Biochemist: The target is an MmcQ-like protein: MVTTDDVRDLALSLSETEEHEHLGKLSFRVRNKIFAVIQPDGVSVAMKTTHDNREAYTSIAPEVFRVPDSFAKLSFMMVRIDRINQKEFGDLLIQAWKLVSPKKLVKAYSESCNR

The starting antibody Fv is: VH: QVQLVQSGAEVKKPGASVKVSCKASGYISKISSYNWMRQAPGQGLEWMGWILTLSGSTKYADKFQGRVTFTLDTSISTAYMELSRLRSDDTAVYYCARDEGGSYGLQYWGQGTLVTVSS VL: DVVMTQSPLSLPVTLGQPASISCRSSQSSPYPSSSSSLHWYLQKPGQSPQLLIYKVSNRASGVPDRFSGSGSGTDFTLKISRVEAEDVGVYYCMQERVFTSTFGQGTKLEIK

The predicted pose of the binder on its target:
Amino acid sequence: MVTTDDVRDLALSLSETEEHEHLGKLSFRVRNKIFAVIQPDGVSVAMKTTHDNREAYTSIAPEVFRVPDSFAKLSFMMVRIDRINQKEFGDLLIQAWKLVSPKKLVKAYSESCNR
Amino acid sequence: QVQLVQSGAEVKKPGASVKVSCKASGYISKISSYNWMRQAPGQGLEWMGWILTLSGSTKYADKFQGRVTFTLDTSISTAYMELSRLRSDDTAVYYCARDEGGSYGLQYWGQGTLVTVSS
Amino acid sequence: DVVMTQSPLSLPVTLGQPASISCRSSQSSPYPSSSSSLHWYLQKPGQSPQLLIYKVSNRASGVPDRFSGSGSGTDFTLKISRVEAEDVGVYYCMQERVFTSTFGQGTKLEIK
């Protein structure tokens, strides 16, 4: 189980991530591009993804991943953080961060992990 | 009942590669991981890394980065660990283990696979 | 690199007496859930490891209530209130973090 504190701490550990609060939502951005948004319910996070990946995830685990109608034209999915483990969530959050980050930043991250 | 059955023991020469399989049977969460550990004779457990069943993403312990590869064949519920450029100090029992889809520890363990590396 | 340090590494105990094993991480986790994702495993002679305690203090299925876990932050403890012959083996703590997991060195429990 992942908490909103875990989401915040992990997101802010990623390079150039900035935290913004607006209308009860807490967003995480790289150069003003949003990759994650903690929802007011404290158990849902909207996460940047690809259309292919969200189709796969919602098919495999619809109790964890869903696409609200309002997300139809967005590259985001809704994740229940109370129904996912730390490893899977961390992987998804890093993927979301990569999708909005400049190539140089992503390369630096990959080199620090892969060596 | 959940079972993890690993492939049989292997004897390898230095410089070779080994590929160990881990087949899962029974019900396990779709959002889970396979973890790989090893244990040299008379030594403690050493975490090698994991592969996520949802995404196929991998993490490797620094010590094994560049020599180990984890893969999945989801059609047969099987994970693989391949270790290359084997040395004599890679002689160990290799274990796979799975979580139940939460941060509840590694609930299911394979029986272990002895890999012996000798000239 | 996070190091998990167990003490003692060797623990001879008289049957029926209590035992205590310490596990300490070299760093605090910046992720609160990772701090609480500390598990204990028992490897009996000739067997695969088995989950004993998960998330600091929760006993796995079938584990006797003489086993208990406690701790927070960087310091964790496994206690056996009365050691029995079947408790012989090597005990490992493991901290599960978001990107990595780390085992302690192990504590060999023996009956003296």

Structural biologist: Every structure and outcome here is a computed prediction, not an experimental measurement.

Biochemist: Take L:Phe99 to Leu, numbering each chain sequentially, with H: for heavy, L: for light and no prefix for the target. Is this mutant a stronger binder, a weaker one, or no different?

Structural biologist: No different, by prediction. The phenylalanine in CDR-L3 touches Leu10 and Ile94, while leucine reaches only Ile94. A smaller hydrophobic side chain seems adequate, but the starting design remains the current lead.

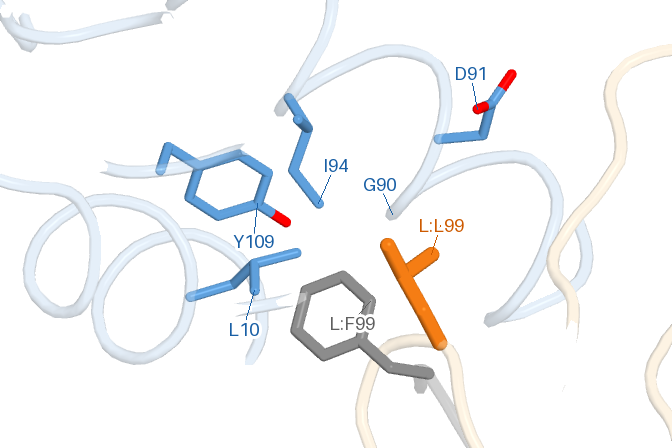
L:Phe99 to Leu near Leu10 and Ile94, with the old side chain gray, the new one orange and target residues blue. Each close-up shows one of several predicted models, with close polar atoms joined by dashes; the text goes by what most predictions agree on, which may be fewer bonds.

Biochemist: Imagine a version differing only by H:Ile31 to Ser. How does its affinity compare?

Structural biologist: Its predicted affinity is higher. The isoleucine in CDR-H1 rests against Ala61, Val64 and Glu88. Serine instead meets Ile84 and hydrogen-bonds to the Asn85 backbone. Other polar contacts rearrange: H:Lys30 gains a bond to the Ile60 backbone, and H:Asp99 trades its Lys87 salt bridge for a hydrogen bond to Asn85. A small polar residue probably lets the loop settle against the target's main chain. This becomes the current lead.

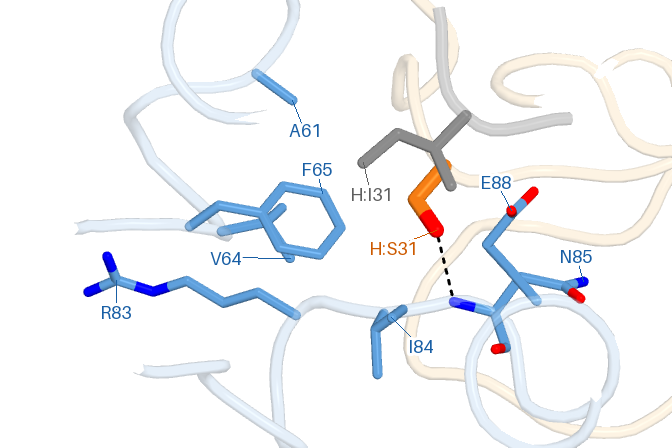
H:Ile31 to Ser, with the target's Ala61, Val64, Ile84, Asn85 and Glu88.

Biochemist: Does H:Gly101 to Tyr improve binding?

Structural biologist: No, it's modelled as roughly neutral. This CDR-H3 glycine has no consistent partner. Tyrosine lies against Arg83, and its backbone hydrogen-bonds to that of Met1. However, H:Leu54 loses Ile60, and both H:Tyr104 and L:Glu96 lose contacts with Gln86. Gains and losses may cancel, and glycine stays.

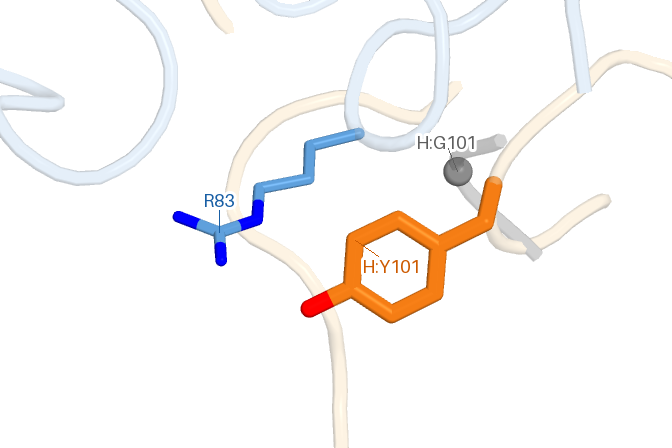
H:Gly101 to Tyr beside the target's Arg83.

Biochemist: Would L:Tyr31 to Arg hurt the binder's grip?

Structural biologist: No, binding is expected to hold steady. The CDR-L1 tyrosine leans on Asp9 and Ser13, which arginine only grazes, forming no salt bridge despite the nearby acid. That suggests the ring is dispensable, but the change isn't carried forward.

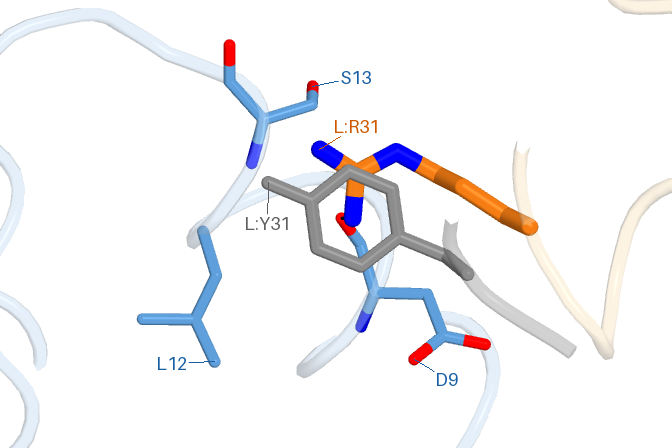
L:Tyr31 to Arg near the target's Asp9, Leu12 and Ser13.

Biochemist: Were the binder to carry H:Ser33 to Thr, how would it fare?

Structural biologist: On par with the current lead, the predictions say. Serine just brushes Asn85, whereas threonine, with its extra methyl group, contacts Lys87. Meanwhile L:Glu96 loses its hydrogen bond to Gln86, perhaps offsetting any gain. Serine remains.

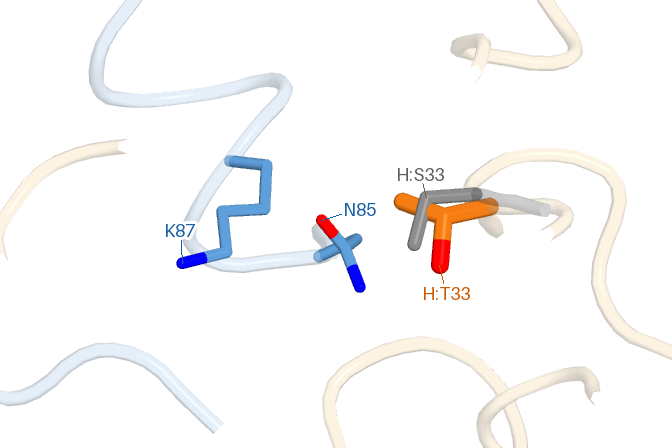
H:Ser33 to Thr, with the target's Asn85 and Lys87.

Biochemist: How's binding affected by H:Leu54 to Tyr?

Structural biologist: Negatively, in the model. This CDR-H2 leucine nestles among Tyr57, Ile60, Phe65 and Glu88. Tyrosine keeps Ile60 and Glu88 and adds Ala61, but loses both aromatic partners. The bond from H:Lys30 to the Ile60 backbone also goes. This largely hydrophobic patch seems to fit a compact, branched side chain better than a long ring with a polar tip, so leucine stays.

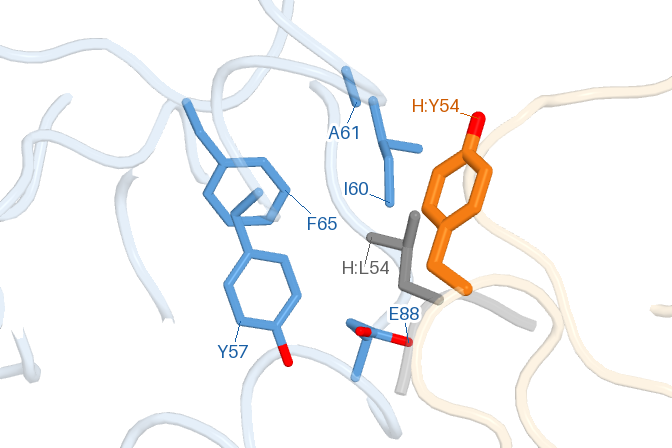
H:Leu54 to Tyr among the target's Tyr57, Ile60, Ala61, Phe65 and Glu88.

Biochemist: Sort L:Glu96 to Lys into a bin: stronger, weaker or unchanged.

Structural biologist: Predicted to be far weaker. The glutamate in CDR-L3 hydrogen-bonds to Gln86 and forms a salt bridge with Lys87. The mutant can't be placed reliably on the target, so its contacts are unknown. The likely trouble is that reversing the charge turns attraction to Lys87 into repulsion. The change is dropped.

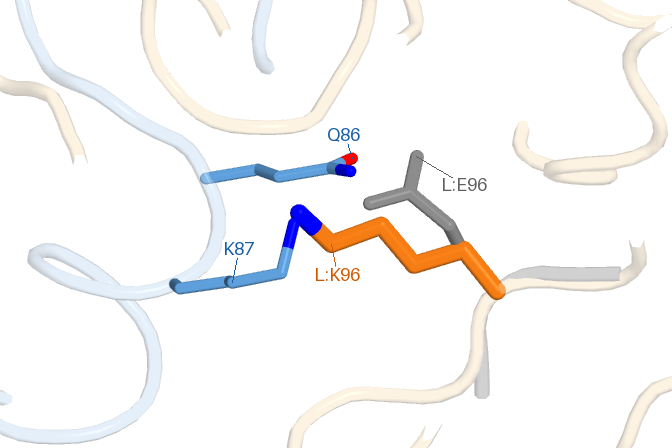
L:Glu96 to Lys, laid onto the earlier design's pose beside the target's Gln86 and Lys87.

Biochemist: Suppose the only difference from the current lead is H:Trp50 to Glu. What happens to affinity?

Structural biologist: Computed affinity rises. The CDR-H2 tryptophan lies against Lys87, and glutamate preserves that contact while adding a salt bridge. Some contacts disappear, including the bridge from L:Glu96 to the same lysine and a bond from H:Tyr104 to the Met1 backbone. Still, matching the lysine's charge here appears more useful than covering it with a large ring. This mutant is now the current lead.

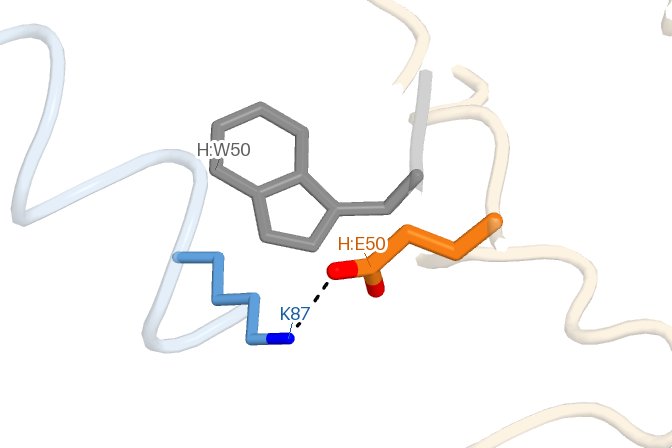
H:Trp50 to Glu next to the target's Lys87.

Biochemist: Does L:Ser33 to Arg improve binding?

Structural biologist: Yes, according to the prediction. Serine in this CDR-L1 position hydrogen-bonds to Asp9. Arginine stretches along the helix over Asp5, Arg8 and Asp9, holding Asp9 through both a salt bridge and a backbone hydrogen bond. It comes close to the like-charged Arg8, but the broader contact and charge pairing apparently outweigh that. The change joins the current lead.

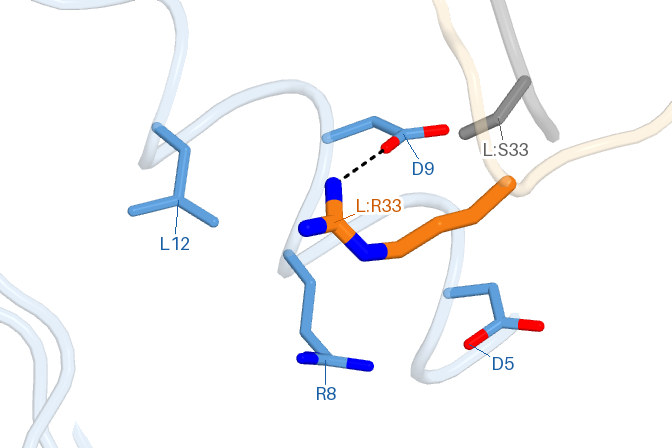
L:Ser33 to Arg, with the target's Asp5, Arg8, Asp9 and Leu12.

Biochemist: Would H:Tyr104 to Asn loosen the binder's hold?

Structural biologist: Yes, it's expected to weaken binding. In the current lead, this CDR-H3 tyrosine touches Met1 and Gln86 and hydrogen-bonds to Asp6 and the Met1 backbone. Asparagine retains only the Met1 interactions, presumably because it is too short to span the site. Tyrosine is kept.

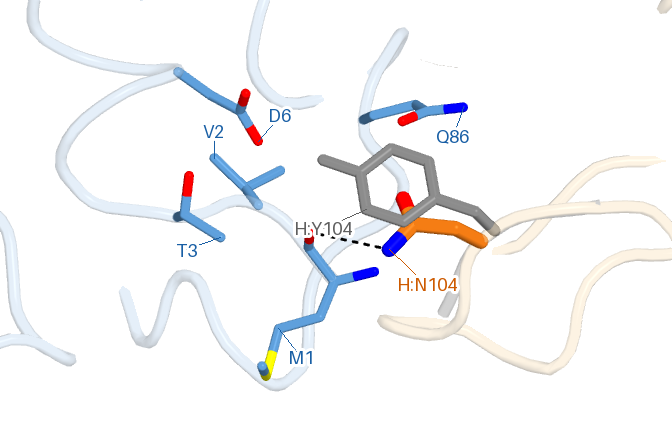
H:Tyr104 to Asn near the target's Met1, Asp6 and Gln86.

Biochemist: If the binder carried L:Glu96 to Tyr, how would it compare?

Structural biologist: Likely worse, going by the model. In the current lead, the glutamate again bridges to Lys87, besides hydrogen-bonding to Gln86. Tyrosine still touches Lys87 but makes neither polar interaction. Together with the lysine mutant, this suggests the negative charge matters, so glutamate stays.

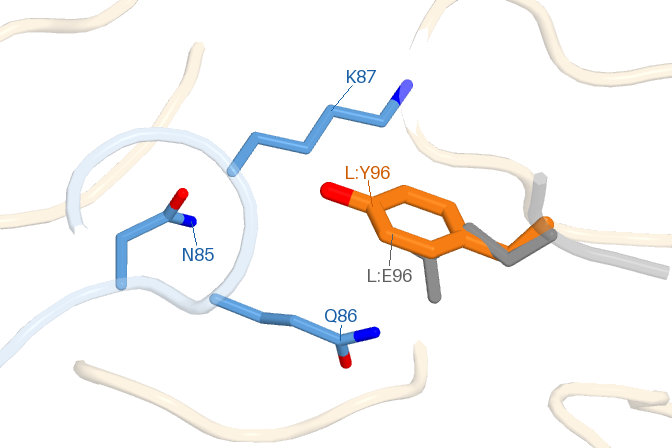
L:Glu96 to Tyr beside the target's Asn85, Gln86 and Lys87.

Biochemist: How does H:Gly102 to Met affect binding?

Structural biologist: The predicted effect is negative. This CDR-H3 glycine makes main-chain hydrogen bonds with the backbones of Met1 and Ile84. The new methionine keeps the Met1 bond and rests against that residue, but loses Ile84. The salt bridge from L:Lys55 to Asp6 also disappears. A side chain may prevent the close approach that glycine allows. The change isn't kept.

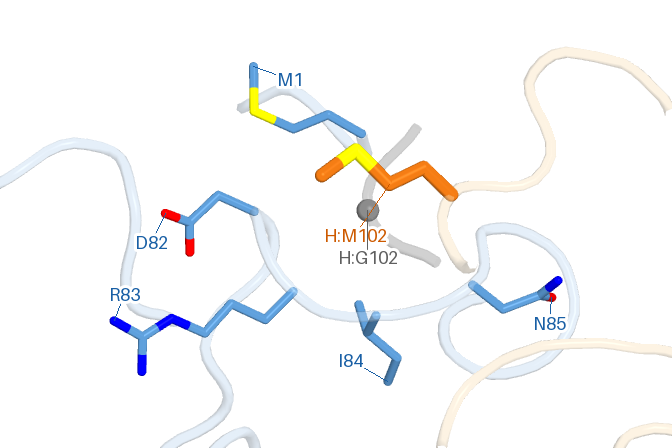
H:Gly102 to Met, with the target's Met1, Arg83 and Ile84.

Biochemist: Where does L:Arg33 to Tyr fall: stronger, weaker or the same?

Structural biologist: Weaker, as computed. Arginine's contacts with Asp5, Arg8 and Asp9 vanish. Tyrosine sits on a different helix, against Lys87 and Gly90, and hydrogen-bonds to Asp91. Neighboring L:Ser34 loses its bonds to Asp6 and Asp9, so arginine may help anchor the loop at that acidic patch. It stays.

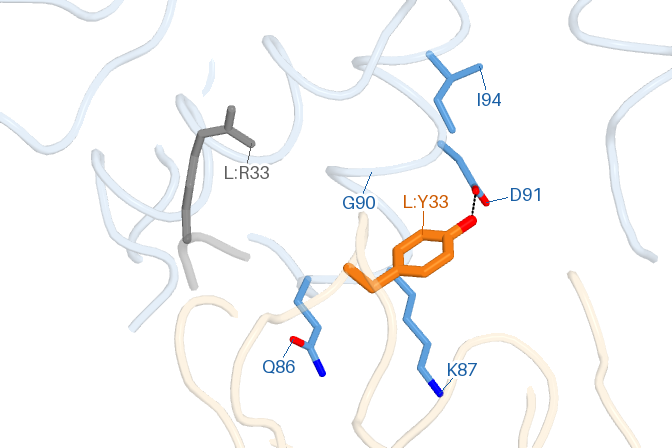
L:Arg33 to Tyr, with the old binder laid onto the new pose near the target's Lys87, Gly90 and Asp91.

Biochemist: Picture the current lead with just H:Ser31 to Ile, restoring the original residue. How does affinity compare?

Structural biologist: Predicted affinity is much lower. Serine touches Ile84 and bonds to the Asn85 backbone through both its hydroxyl and its own main chain. Isoleucine contacts Ile84 and Glu88 but makes neither bond. This agrees with the forward change and supports the idea that backbone pairing matters here. Serine is retained.

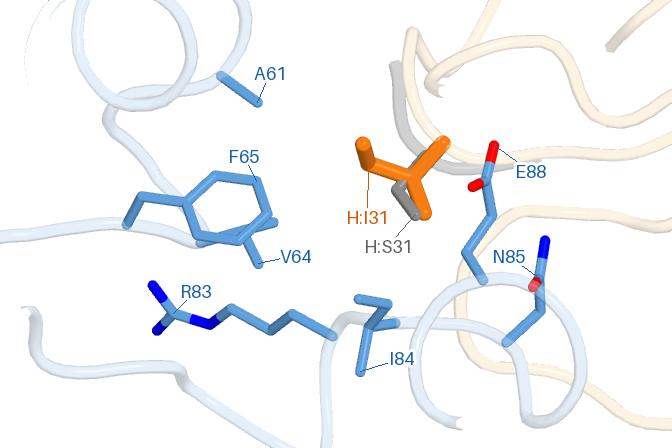
H:Ser31 to Ile near the target's Ile84, Asn85 and Glu88.

Biochemist: Does H:Gly102 to Asn improve binding?

Structural biologist: No, modelled binding gets worse. Like methionine, asparagine keeps glycine's backbone bond with Met1 and loses the one with Ile84. Since polar and hydrophobic replacements share that loss, glycine's small size or backbone flexibility is probably what counts. The current lead stands.

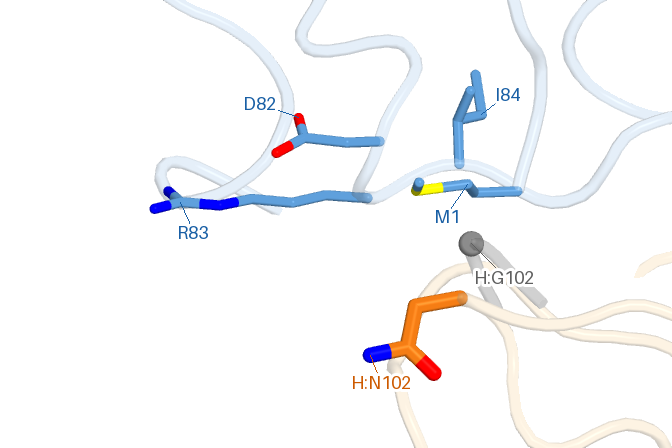
H:Gly102 to Asn, with the target's Met1, Asp82, Arg83 and Ile84.

Biochemist: Which design comes out best overall?

Structural biologist: The one combining H:Ile31 to Ser, H:Trp50 to Glu and L:Ser33 to Arg. It is predicted to bind far better than the starting design, with moderate confidence in the modelled interface. Its sequence is: VH: QVQLVQSGAEVKKPGASVKVSCKASGYISKSSSYNWMRQAPGQGLEWMGEILTLSGSTKYADKFQGRVTFTLDTSISTAYMELSRLRSDDTAVYYCARDEGGSYGLQYWGQGTLVTVSS VL: DVVMTQSPLSLPVTLGQPASISCRSSQSSPYPRSSSSLHWYLQKPGQSPQLLIYKVSNRASGVPDRFSGSGSGTDFTLKISRVEAEDVGVYYCMQERVFTSTFGQGTKLEIK

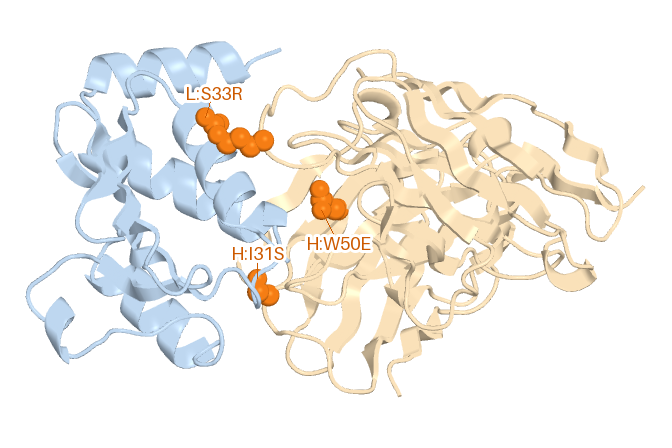
The whole final complex, with the target pale blue, the binder pale orange and side chains that differ from the start as orange spheres.

Biochemist: So what does this target want from a binder?

Structural biologist: The predictions favor matching charge at two sites: acidic H:Glu50 and L:Glu96 around Lys87, and a long, basic L:Arg33 against Asp9. Where the binder meets the target's backbone, they favor small residues, with H:Ser31 at Asn85 and H:Gly102 at Met1 and Ile84. They also prefer compact, hydrophobic H:Leu54 against Tyr57, Ile60 and Phe65, and the ring and hydroxyl of H:Tyr104 spanning Met1, Asp6 and Gln86.

There seems to be some latitude at H:Ser33, H:Gly101, L:Tyr31 and L:Phe99, though that rests on one substitution each. The changes to avoid, on these predictions, are removing or reversing the charge of L:Glu96, adding bulk at H:Ser31 or H:Gly102, shortening H:Tyr104, and putting tyrosine in place of H:Leu54 or L:Arg33.